The target is a DUF4303 domain-containing protein from Streptomyces.

Target sequence: MGIHEAADDVLRRCASASFSEAADLYVALSLGRLYWPETRLVNGAVFLALNPGDAEEIERRVAAWNESGAMTWSQFVDSFNAFDIRYLFAQWPGYPEALEEAEMFLAQLLLEAWTAKLRSDFPDRAFSVELDDDIESDGPRILVRQTRIGQ

Starting binder sequence: RRRELPFGPETTQTEHNILPGQLQILREKVRAFKREHGLPVELDDEEFARNPELREFVRRQLELNSAVFEGLFGKPLPPAFFDRALEVVRR

All structures and binding outcomes here are predictions from modeled target–binder complexes, not measurements.

Step 1. Gain, loss or no change from H16→Y in the binder's first helix?

Result: No change in predicted binding. Neither version settles into a reliable pose on the target, so there are no contacts to compare. The starting binder remains the template, meaning the best design so far, on which each substitution is made.

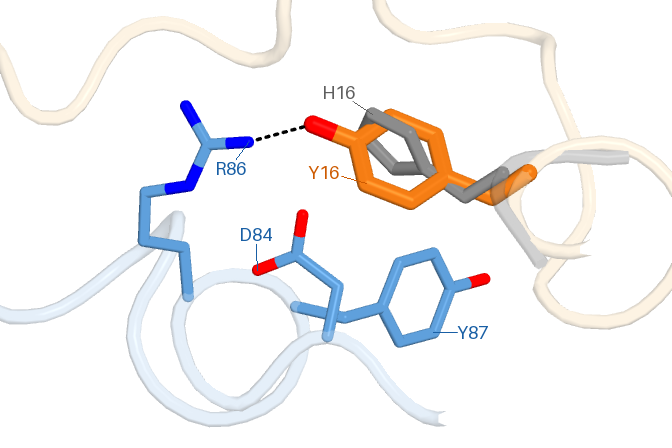
H16→Y near target D84, R86 and Y87, with the old side chain in gray, the new one in orange and target residues in blue. The close-ups each come from a single predicted structure, whose polar contacts are dashed; a bond that most other predictions lack is treated as absent in the text.

Step 2. Does N17→P, also in helix 1, outperform the template?

Result: No, it is predicted to underperform. The pose stays uncertain, so contacts cannot explain this. Proline lacks a backbone NH and may disturb the helix, and it also removes asparagine's hydrogen-bonding amide.

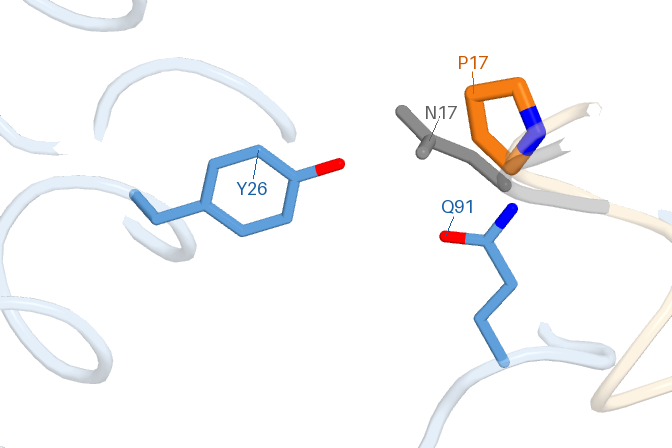
N17→P near target Y26 and Q91, with the old binder laid onto the new pose.

Step 3. How about N17→D: good idea or bad idea for binding?

Result: Bad idea; predicted binding drops. Again there is no dependable pose. Aspartate keeps asparagine's shape but trades a hydrogen-bond donor for a negative charge. Since proline also fares worse, the amide itself may matter.

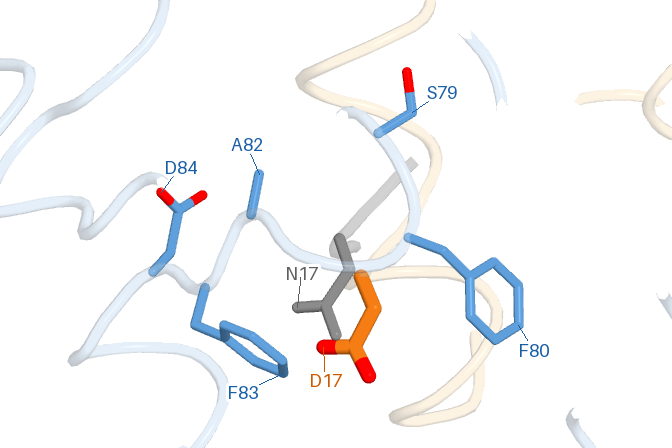
N17→D near target S79, F80, A82, F83 and D84.

Step 4. Is V68→A, in helix 3, a gain, a loss or no change?

Result: A predicted gain. The binder now takes a defined pose, with A68 just brushing target S68 and A70. Such light contact hardly explains the improvement, but a smaller side chain may let helix 3 sit closer to this target loop. V68→A joins the template.

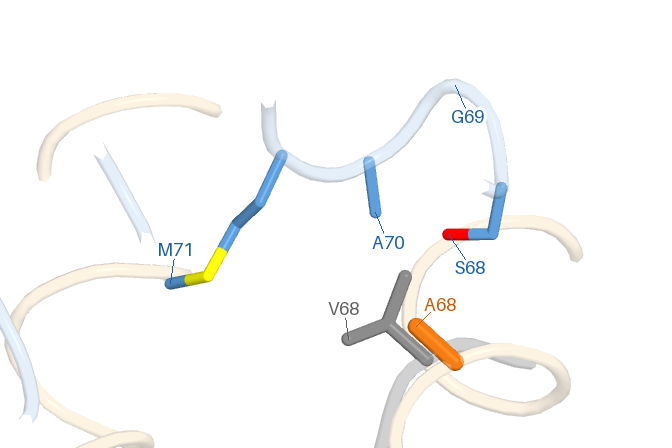
V68→A near target S68, G69, A70 and M71.

Step 5. Is it correct to say that F73→A, in helix 3, beats the template?

Result: Incorrect; it is predicted to do far worse. F73 rests against target R61, whose long side chain offers a surface for an aromatic ring. With alanine, the binder no longer has a reliable pose. The ring probably anchors the helix, and may support the binder's own fold as well.

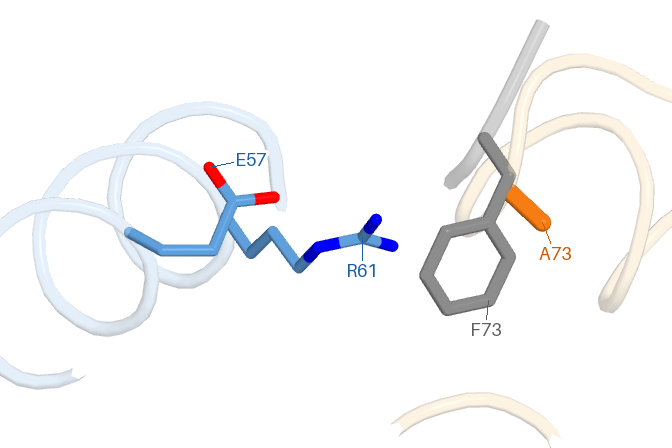
F73→A near target E57 and R61.

Step 6. Would T14→F, in helix 1, be a good or a bad idea?

Result: Good idea; predicted affinity rises sharply. T14 hydrogen-bonds to target E57 and touches both it and target F80. Phenylalanine gives up the bond but spreads across target D54, E57, I58 and F80. Elsewhere, binder N17 gains contact with target F83 and a backbone hydrogen bond to target R141, while binder F73 reaches target F80. Covering this partly hydrophobic patch seems worth much more than the lost bond. T14→F is carried forward.

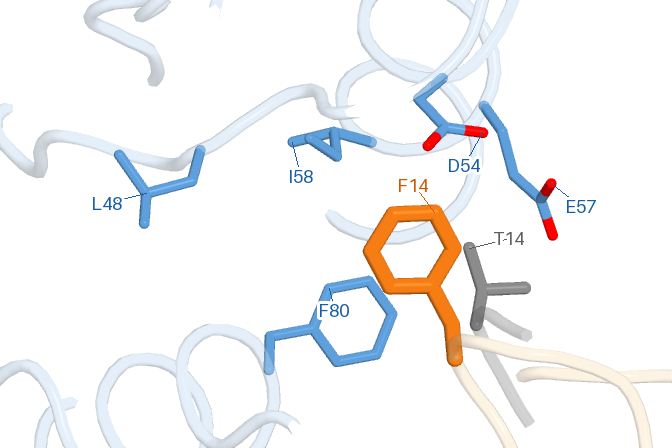
T14→F near target L48, D54, E57, I58 and F80.

Step 7. Gain, loss or no change from Q13→M in helix 1?

Result: No change is predicted. Both residues lie against target F83 and Y87 and make a backbone hydrogen bond to the latter. Methionine is about as long and flexible as glutamine, which suggests that shape counts here for more than a polar tip. The template keeps Q13.

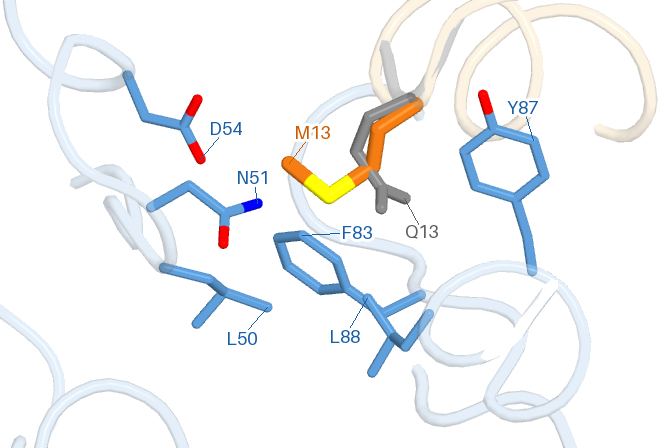
Q13→M near target L50, N51, D54, F83, Y87 and L88.

Step 8. Does R3→S, in the binder's opening loop, improve on the template?

Result: No, predicted performance is on par. R3 forms salt bridges with target E100 and E103, but also presses against the like-charged target R86. Serine makes no lasting contact. Attraction and repulsion may roughly cancel, or this end of the chain may contribute little. R3 stays.

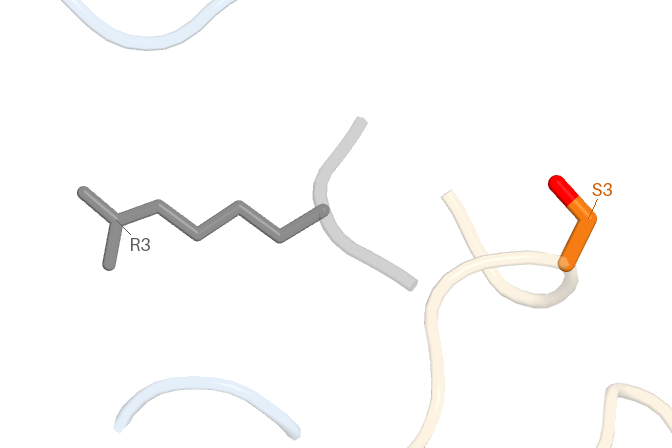
R3→S, with the old binder laid onto the new pose and no target residue near enough to draw.

Step 9. Good idea or bad idea: R27→M in helix 1?

Result: Bad idea; predicted binding falls steeply. R27 forms a salt bridge with target D134, whereas uncharged methionine finds no steady partner. The backbone hydrogen bond from binder N17 to target R141 also disappears. The charge pair plausibly helps position the helix beside this acidic stretch of the target.

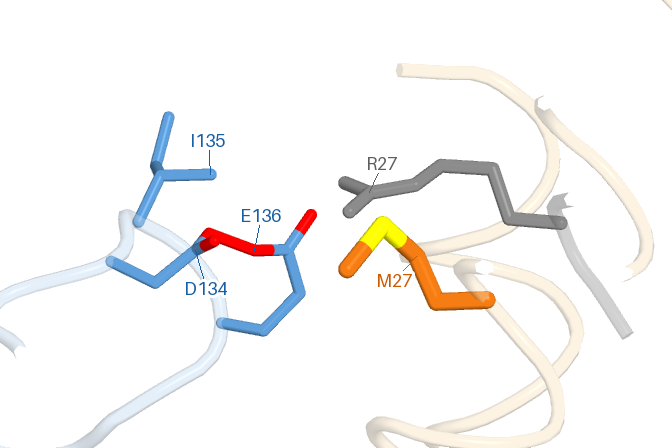
R27→M near target D134, I135 and E136.

Step 10. What does H16→I bring: gain, loss or no change?

Result: A large predicted loss. Isoleucine touches target Y87 just as histidine does, but its neighbors rearrange. Binder T11 loses its backbone hydrogen bond to that tyrosine, and binder Q13 comes away from target F83 and Y87. New contacts from binder R1, R3 and P6 do not compensate. A side chain that branches close to the backbone may fit here less well than a flat ring, although tyrosine was tried only when the pose was uncertain.

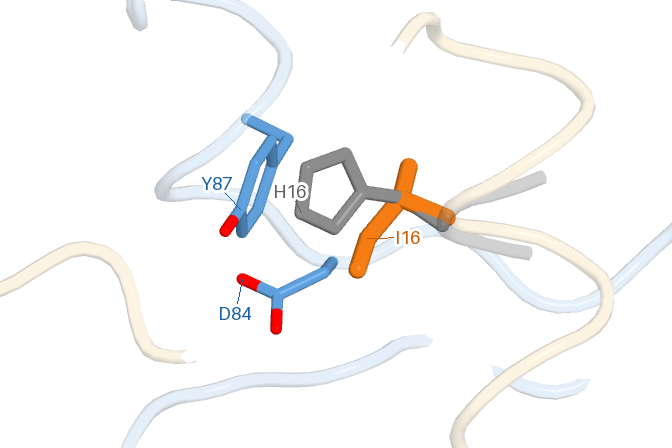
H16→I near target D84 and Y87.

Step 11. Does the Q13→W variant outperform the template?

Result: No, it is predicted to underperform by a wide margin. Tryptophan keeps target F83 and reaches target L50, D54 and L88, but gives up glutamine's packing and backbone hydrogen bond with target Y87. Binder P6 and H16 gain contacts with that tyrosine, yet binder T11 and N17 lose backbone hydrogen bonds and binder I18 leaves target M71. Unlike slim methionine, the bulky ring appears to push the helix out of place.

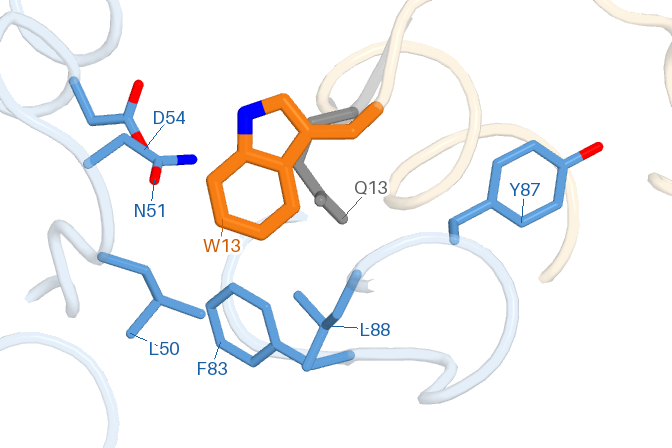
Q13→W near target L50, N51, D54, F83, Y87 and L88.

Step 12. And P20→N, in helix 1: good idea or bad?

Result: Good idea; predicted affinity rises. Proline leans on target R141, while asparagine hydrogen-bonds to target D84, and binder H16 now does so too. Binder N17 loses its contacts with target F83 and R141, and binder I18 leaves target S79. Donors gathered around the aspartate seem to outweigh these losses, and removing a mid-helix proline may also help. P20→N enters the template.

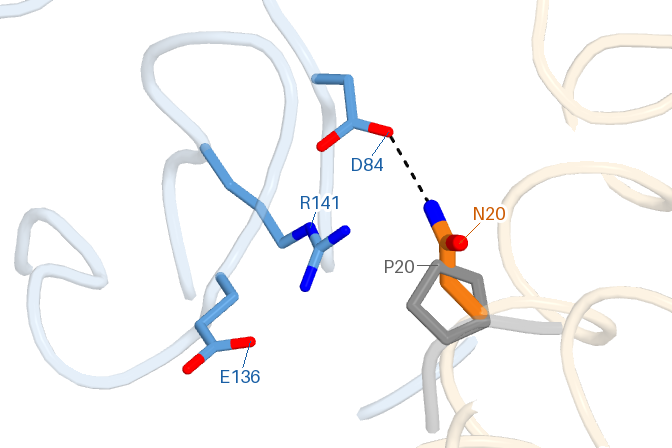
P20→N near target D84, E136 and R141.

Step 13. Gain, loss or no change from R2→M in the opening loop?

Result: No predicted change. Neither side chain holds a lasting contact with the target, so the lost charge presumably has little to affect. The template keeps R2.

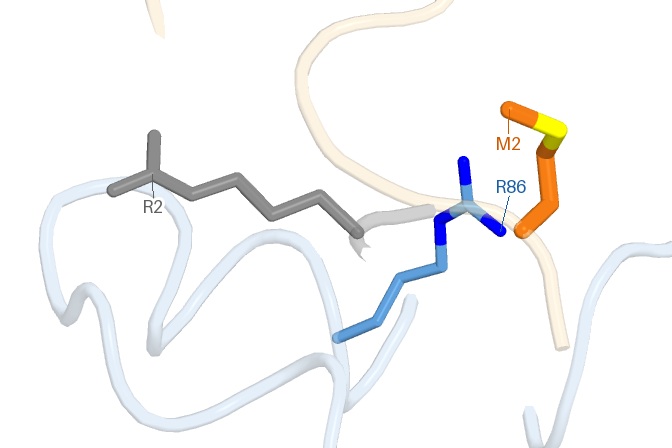
R2→M near target R86, with the old binder laid onto the new pose.

Step 14. Is it correct that T11→S, just before helix 1, outperforms the template?

Result: Incorrect; the two are predicted to be level. T11 makes a backbone hydrogen bond to target Y87, which serine only grazes. That bond seems dispensable by itself, so its loss is unlikely to be the whole explanation in steps 10 and 11. T11 stays.

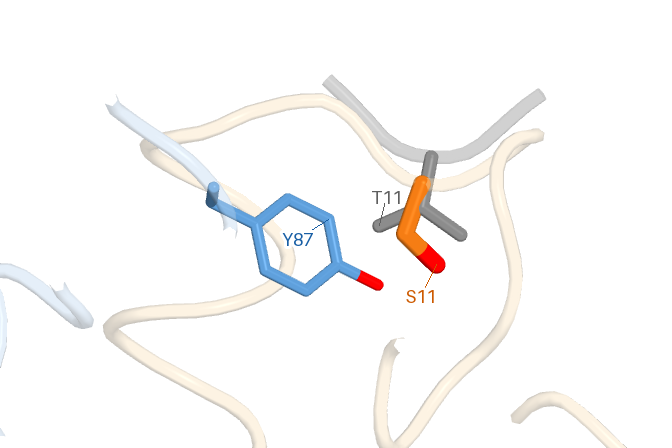
T11→S near target Y87.

Step 15. Is Q13→P a good or a bad idea for binding?

Result: Bad idea; predicted binding drops. In the current template, glutamine lies against target F83 and Y87, but proline reaches only the tyrosine. Together with the methionine and tryptophan variants, this suggests that the position needs a side chain long enough to span both rings and slim enough to leave the helix seated.

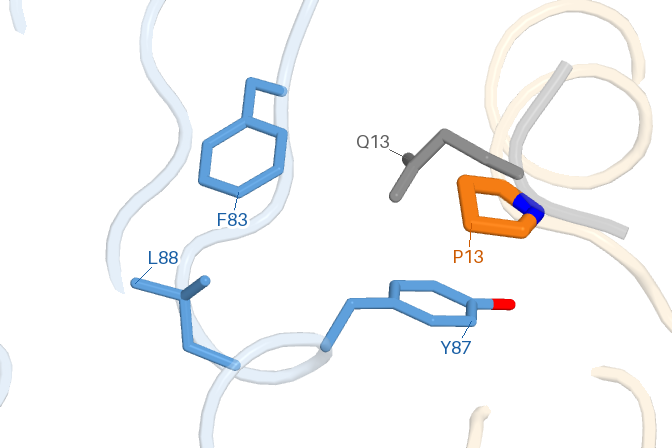
Q13→P near target F83, Y87 and L88.

Step 16. Does Q24→E, in helix 1, give a gain, a loss or no change?

Result: No change in predicted binding. Glutamine has no steady target partner, and glutamate only skims target R141. The opposite charges form no salt bridge, which may be why nothing is gained. Q24 is retained.

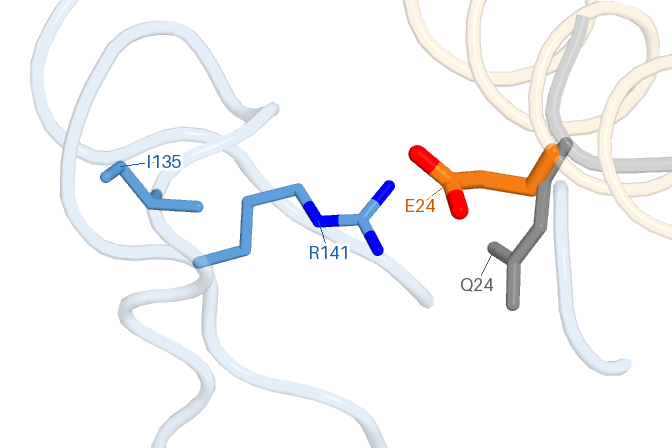
Q24→E near target I135 and R141.

Step 17. Does F14→A do better than the template?

Result: No, it is predicted to do worse. F14 covers target D54, E57, I58, F80 and F83, of which alanine keeps only F80. Binder I18 also loses its hold on target M71. Both threonine and alanine trail phenylalanine here, supporting the inference that this patch rewards a large hydrophobic side chain.

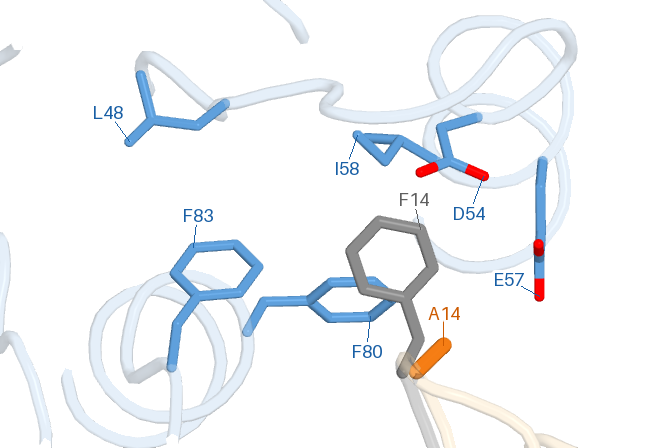
F14→A near target L48, D54, E57, I58, F80 and F83.

Step 18. How about N20→F: good idea or bad idea?

Result: Bad idea; predicted binding weakens. The hydrogen bond to target D84 goes, and the ring lies against target E136, S137 and R141 instead. Binder R3, N17 and Q24 pick up contacts, though N17 comes off target F80. Like proline, phenylalanine touches target R141 but cannot donate a side-chain hydrogen bond, so this polar site seems to prefer a partner for the aspartate.

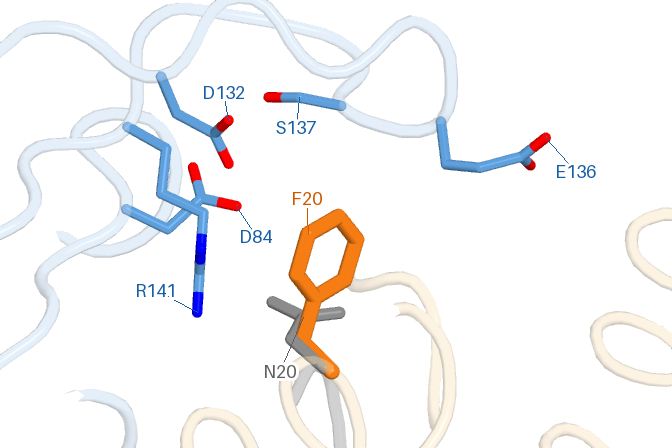
N20→F near target D84, D132, E136, S137 and R141.

The best design overall is the template from step 12, carrying T14→F + P20→N + V68→A. It is predicted to bind far better than the starting binder, and its modeled interface is well defined.

Final binder sequence: RRRELPFGPETTQFEHNILNGQLQILREKVRAFKREHGLPVELDDEEFARNPELREFVRRQLELNSAAFEGLFGKPLPPAFFDRALEVVRR

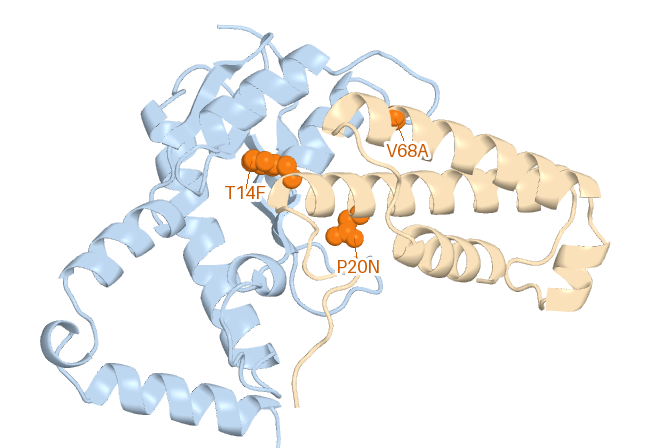
The whole final complex, with the target in pale blue, the binder in pale orange and side chains that differ from the start as orange spheres.

The predictions favor a binder whose first helix carries most of the interface. Binder position 14 needs a large hydrophobic side chain, such as phenylalanine, over target I58, F80 and F83. Position 13 suits a slim, flexible one, glutamine or methionine, against target F83 and Y87. Histidine at 16 and asparagine at 20 supply hydrogen bonds to target D84, and asparagine at 17 bonds to the backbone of target F80 and A82. Binder I18, Q22 and I25 surround target M71, though none was varied.

In helix 3, the models prefer an aromatic ring at 73 against target R61, and alanine over valine at 68. Arginine at 27 is worth keeping, although its salt bridge is not among the final model's contacts. There, binder R84 and R91 pair with target D138 and E136. Binder positions 2, 3, 11 and 24 tolerate the substitutions tried.

The predictions argue against shrinking F14 or F73, removing the charge at 27, or placing tryptophan at 13, isoleucine at 16, aspartate at 17 or phenylalanine at 20. They also disfavor proline at 13, 17 and 20. New contacts help little in these models when they displace the packing around target F80, F83 and Y87 or the hydrogen bonds to target D84.